Design review of an antibody Fv against a DUF5615 domain-containing protein

The target was a DUF5615 domain-containing protein from Terriglobia, possibly one domain of a longer chain. Its site comprised a loop, the helix following it and a second loop near the C-terminus. Every structure and binding outcome here came from prediction, and none was measured.

Target sequence: MKFLLDENLSELHAKTLRSMGHDVVSVVELGLSGADDLDVRDAAIEQARILVTLDADFANILRYPPANTPGVVRLRLHPAVEEAIDTMLRYAIPRLAGINLSGKLAVVDERKIRIRG

Starting Fv: VH: EVQLQESGPSLVKPSQTLSLTCSVTGDSITNRFWSWIRKFPGNKLEYMGYILSEEYKNYHPSLKSRISITRDTSKNQHYLQLSSVTTEDTATYYCANFSSDYWGEGTLVTVSA VL: DIVLTQSPATLSVTPGDSVSLSCRASQSISNSLHWYQQKSHESPRLLIKYADTLESGIPSRFSGSGSGTDFTLSINSVETEDFGMYFCQQVVSFPLTFGGGTKLEIK

Numbering is sequential along each chain. Binder residues are marked VH or VL, and unmarked residues belong to the target. The starting Fv covered the Leu77 to Val81 loop, the helical face from Glu82 to Tyr91, and Glu110. Each trial was built on and compared with the reference, the best design up to that point.

Trial 1. VL Tyr50→Arg with VL Phe94→Arg was predicted to be strongly deleterious. In CDR-L2, VL Tyr50 had packed on Pro79 and hydrogen-bonded to the Ala80 backbone. In CDR-L3, VL Phe94 had rested against Glu83, bonding to it through its own backbone. The variant could not be placed reliably. Flexible, charged side chains may have been poor replacements for the rings, but neither substitution could be blamed alone.

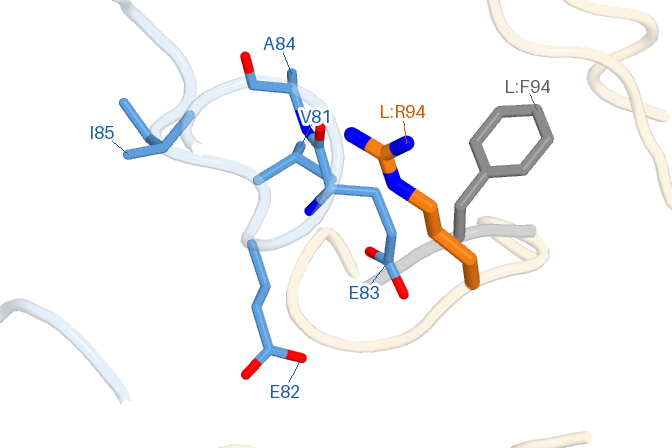
VL Phe94→Arg overlaid on the reference pose near Val81 to Ile85, with the old side chain gray, the new one orange and target residues blue. The close-ups each come from a single predicted structure, whose polar contacts are dashed; the text counts only contacts that most of the models share.

Trial 2. A strongly deleterious effect was predicted for VH Ser99→Asn. This CDR-H3 serine had only grazed His78 and Pro79, yet its replacement left no dependable binding mode. Such light contact did not explain the loss, though the larger amide may have crowded the loop or altered its shape.

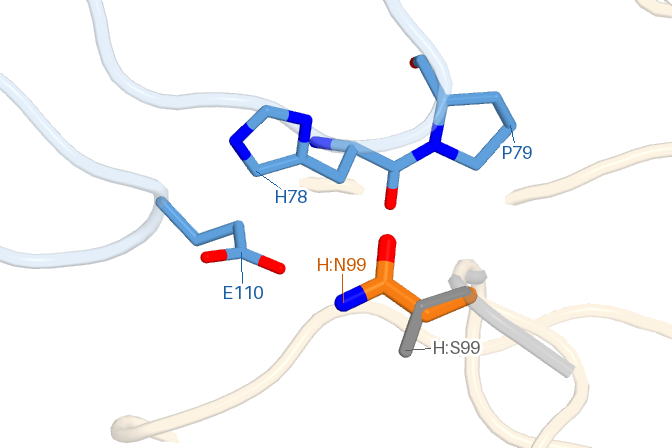
VH Ser99→Asn overlaid on the reference pose near His78, Pro79 and Glu110.

Trial 3. VL Phe94→Met was predicted to be beneficial and became the reference. Methionine kept both the packing on Glu83 and the backbone hydrogen bond, so the contacts did not account for the gain. A flexible nonpolar chain may simply have fitted the glutamate's methylene groups better than a rigid ring.

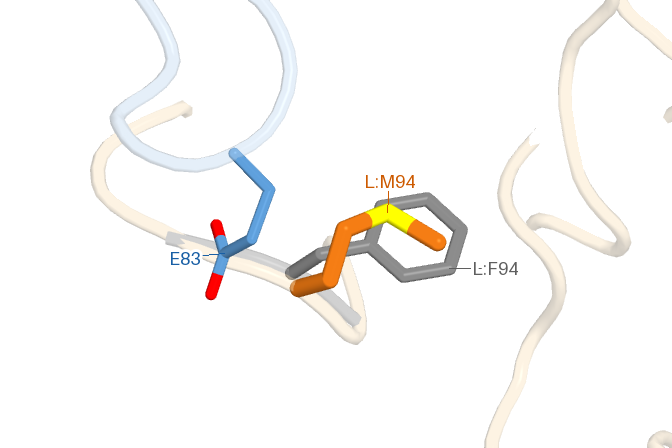
VL Phe94→Met beside Glu83.

Trial 4. Together, VH Thr30→Ser and VH Tyr50→Asp were predicted to be strongly deleterious. VH Thr30, in CDR-H1, had just brushed Glu110 and Arg111. VH Tyr50, in CDR-H2, had packed on Ala84 and hydrogen-bonded to Thr87 and the Glu83 backbone. No credible complex emerged. The aspartate was the likelier cause, being much shorter and bringing negative charge toward an acidic stretch of helix, but it was not tested alone.

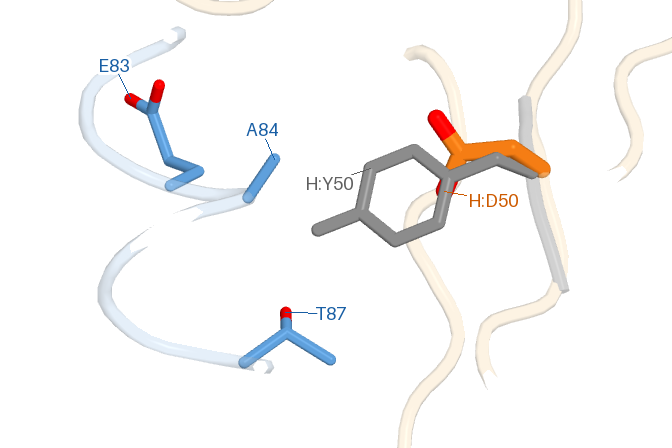
VH Tyr50→Asp overlaid on the reference pose near Glu83, Ala84 and Thr87.

Trial 5. The pair VL Asp52→Ser and VL Ser93→Arg was predicted to be beneficial, and both were carried forward. VL position 52 had no persistent target contact before or after. VL Ser93 had lightly touched Val81, Glu82 and Glu83, whereas the arginine formed a salt bridge with Glu82. That charge pairing offered a plausible explanation, although removing the aspartate could also have helped near this acidic patch.

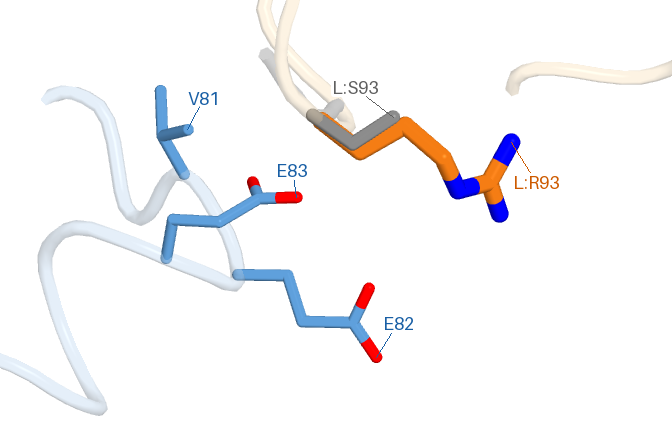
VL Ser93→Arg beside Val81, Glu82 and Glu83.

Trial 6. VH Asn31→Gln with VH Tyr56→Arg was predicted to be deleterious. The glutamine gave up the asparagine's packing on Arg111. In CDR-H2, the arginine still lay against Thr87 and Tyr91 but lost the tyrosine's packing on Arg90 and hydrogen bond to its backbone, perhaps through charge repulsion. VH Phe33 and VH Tyr50 also lost hydrogen bonds, and new packing on His78 and Glu82 evidently did not compensate.

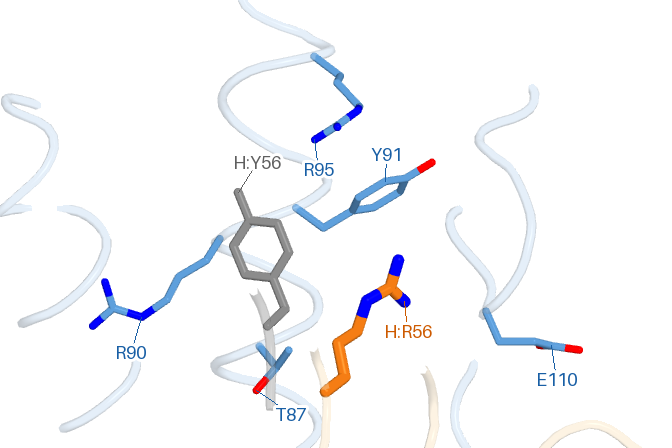
VH Tyr56→Arg near Thr87, Arg90 and Tyr91.

Trial 7. For VH Phe98→Arg, the predicted effect was strongly deleterious. The CDR-H3 phenylalanine had packed against Leu77, Pro79, Val81 and Ala84, and with arginine the binding mode became uncertain. These nonpolar side chains offered nothing to neutralize a guanidinium group, so burying one there was probably costly.

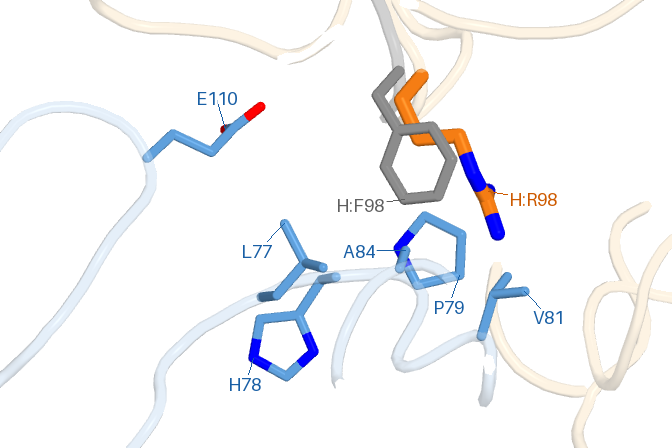
VH Phe98→Arg overlaid on the reference pose near Leu77, Pro79, Val81 and Ala84.

Trial 8. VH Tyr56→Lys was predicted to be strongly deleterious. The tyrosine had spanned Thr87, Arg90 and Tyr91, while the lysine variant had no trustworthy placement. This single substitution supported the reading of trial 6, that a flat, neutral ring suited the surface around Arg90 better than another positive charge.

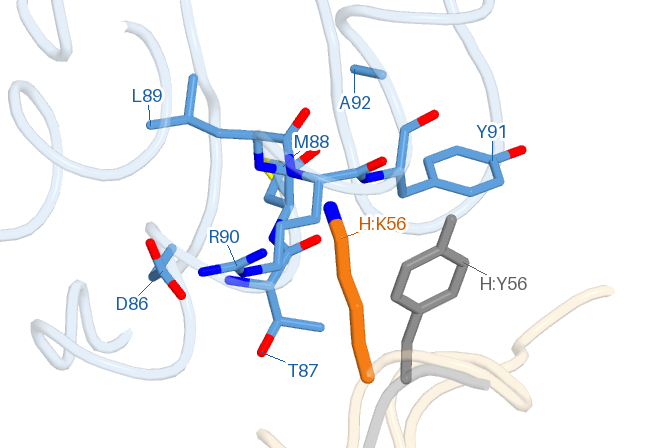
VH Tyr56→Lys overlaid on the reference pose near Thr87, Arg90 and Tyr91.

Trial 9. A beneficial effect was predicted for VH Leu52→Tyr, which was kept in the reference. In the preceding design this CDR-H2 leucine had packed only on Tyr91. Tyrosine covered Thr87 as well and hydrogen-bonded to the Glu110 backbone, apparently having the reach to link helix and loop.

CDR-H1 also engaged Arg111 more closely, through a salt bridge from VH Asp27 and a backbone hydrogen bond from VH Ser28. The gain came despite VH Arg32 approaching the like charge of Arg111, VH Tyr50 losing its bond to Thr87 and VH Tyr56 leaving Tyr91.

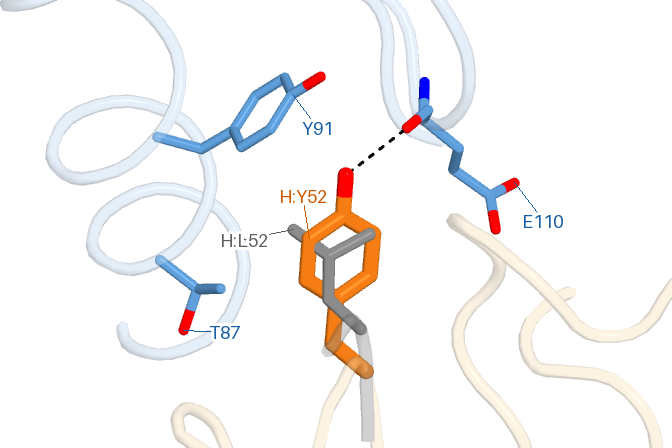
VH Leu52→Tyr beside Thr87, Tyr91 and Glu110.

Trial 10. Combining VH Tyr56→Arg with VL Tyr50→Phe was predicted to be strongly deleterious, and gave no reliable pose. VH Tyr56 had packed on Thr87 and Arg90. VL Tyr50 had packed on Pro79 and hydrogen-bonded to His78 and the Ala80 backbone, bonds that a ring without a hydroxyl cannot supply. The drop exceeded that in trial 6, hinting that the hydroxyl mattered, though the reference and accompanying substitution both differed.

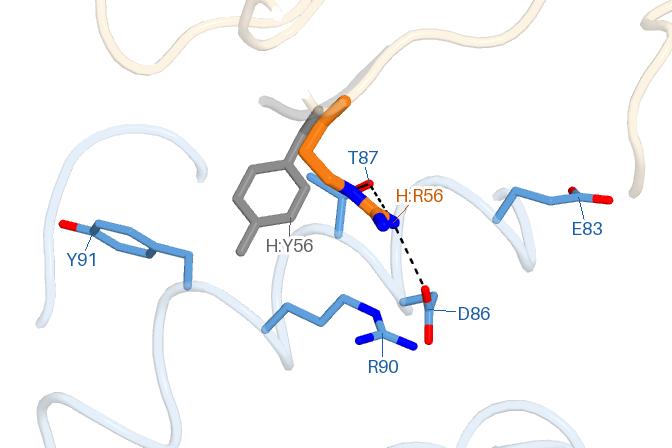
VH Tyr56→Arg near Thr87, Arg90 and Tyr91.

Trial 11. VH Ser99→Ala was predicted to be neutral and was not adopted. Alanine skimmed His78 and Pro79 just as serine had. Read alongside the asparagine of trial 2, this suggested that small size mattered here and the hydroxyl was dispensable.

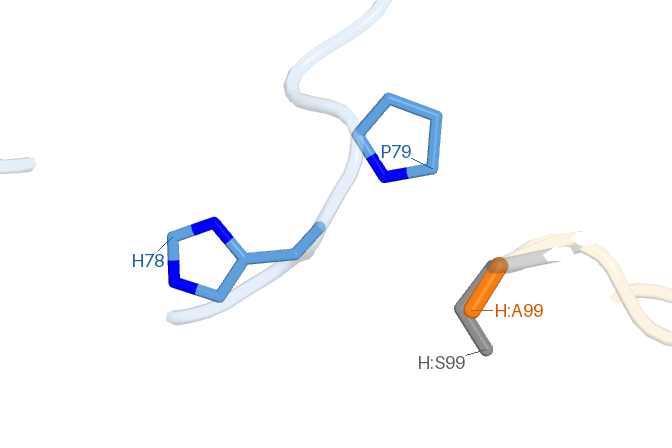
VH Ser99→Ala beside His78 and Pro79.

Trial 12. The prediction for VH Asn31→Asp with VH Phe33→Leu, both in CDR-H1, was deleterious. The aspartate kept the packing on Arg111 and added a backbone-to-backbone hydrogen bond, but no salt bridge. VH Phe33 had touched Leu77, Ala84, Thr87, Met88 and Glu110, and its backbone had bonded to Glu110. Leucine retained only the packing on Leu77 and Glu110.

VH Ser28 and VH Tyr52 lost their hydrogen bonds too, while VH Tyr56 regained Tyr91. The smaller leucine's failure to reach the helix was the likelier cause, though the pairing left this unproven.

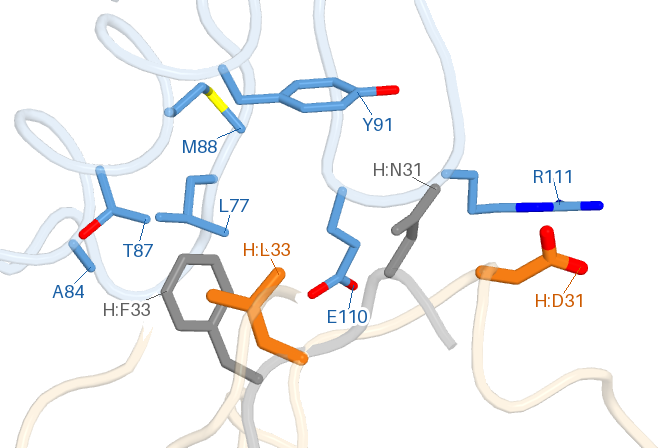
VH Phe33→Leu and VH Asn31→Asp near Leu77, Ala84, Thr87, Met88, Glu110 and Arg111.

Trial 13. VH Ser28→Tyr was predicted to be neutral, so serine stayed. Both residues bonded to Arg111 through their own backbone, which probably explained the indifference to side-chain size. VH Tyr56 picked up contacts with Tyr91 and the Arg90 backbone, to no net advantage.

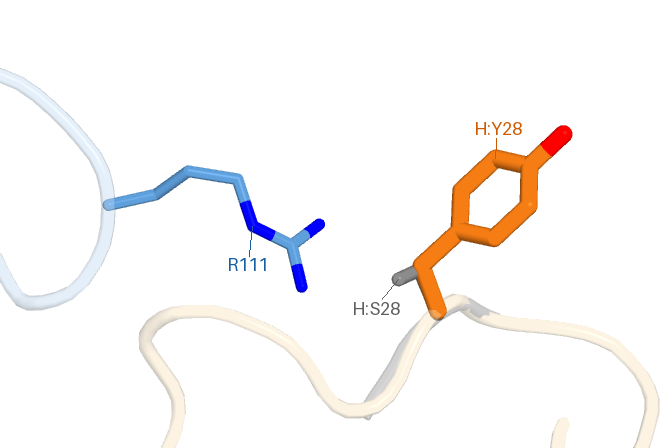
VH Ser28→Tyr beside Arg111.

Trial 14. VH Phe98→Tyr with VL Val91→Arg was predicted to be strongly deleterious. Both original residues had packed on Pro79, the phenylalanine also covering Leu77, Val81 and Ala84. The variant's position on the target was unresolved. Adding a hydroxyl and a bulky charge probably disturbed this nonpolar patch, but their effects could not be separated.

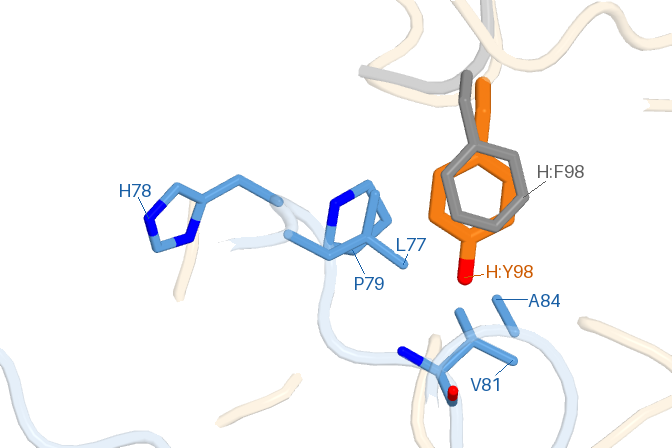
VH Phe98→Tyr overlaid on the reference pose near Leu77, Pro79, Val81 and Ala84.

Trial 15. On its own, VH Phe98→Leu was predicted to be strongly deleterious. Leucine lost all the ring's contacts and packed on His78 instead. The interface rearranged, with VL Tyr50 leaving His78 and Pro79, VH Tyr50 moving onto Pro79, and VH Tyr52 exchanging Tyr91 for Met88. Hydrophobicity alone seemed insufficient here, and the ring's size and flatness probably held the Fv in register.

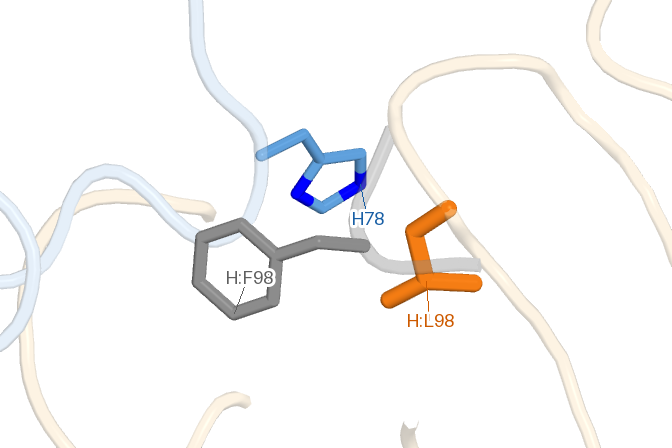
VH Phe98→Leu near His78, with the earlier binder overlaid on the variant's pose.

Trial 16. VH Tyr50→Lys and VL Leu96→Phe were jointly predicted to be strongly deleterious. The tyrosine had packed on Ala84 and hydrogen-bonded to the Glu83 and Ala84 backbones, while the CDR-L3 leucine had rested on Val81. No convincing complex remained. Both charged replacements of VH Tyr50 had now fared badly, suggesting a need for the ring, although crowding by VL Phe96 could also have been responsible.

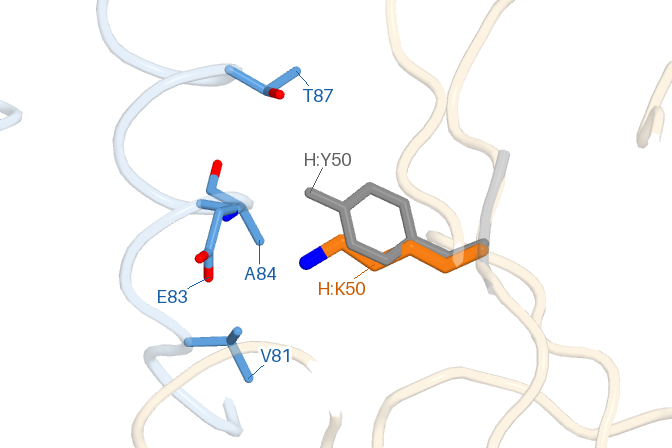
VH Tyr50→Lys overlaid on the reference pose near Val81, Glu83, Ala84 and Thr87.

The best design was that of trial 9, carrying VH Leu52→Tyr, VL Asp52→Ser, VL Ser93→Arg and VL Phe94→Met. It was predicted to be far better than the starting Fv, with a confidently modelled interface.

Final Fv: VH: EVQLQESGPSLVKPSQTLSLTCSVTGDSITNRFWSWIRKFPGNKLEYMGYIYSEEYKNYHPSLKSRISITRDTSKNQHYLQLSSVTTEDTATYYCANFSSDYWGEGTLVTVSA VL: DIVLTQSPATLSVTPGDSVSLSCRASQSISNSLHWYQQKSHESPRLLIKYASTLESGIPSRFSGSGSGTDFTLSINSVETEDFGMYFCQQVVRMPLTFGGGTKLEIK

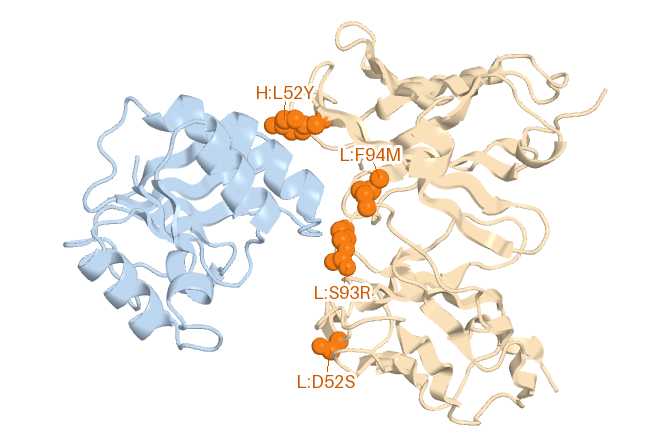
The whole final complex, with the target pale blue, the binder pale orange and side chains that differ from the start as orange spheres.

Against this target, the predictions favored an aromatic core. VH Phe98 filled the nonpolar patch of Leu77, Pro79, Val81 and Ala84, and neither arginine nor leucine could replace it. Tyrosine was preferred at VH 52, linking the helix to Glu110, and at VH 56, against Thr87 and Arg90. Evidence from paired substitutions also supported keeping VH Phe33, the hydrogen-bonding tyrosines at VH 50 and VL 50, and aliphatic residues at VL 91 and VL 96.

Around that core, the predictions favored methionine at VL 94 against Glu83 and a small residue at VH 99, while VH 28 tolerated bulk. Charge pairing appeared at the edges, where VH Asp27 met Arg111 and VL Arg93 met Glu82, although the latter bridge was not evident in the final model. The changes to avoid were charged replacements for interface rings, smaller side chains at VH 98 and probably VH 33, and added bulk at VH 99.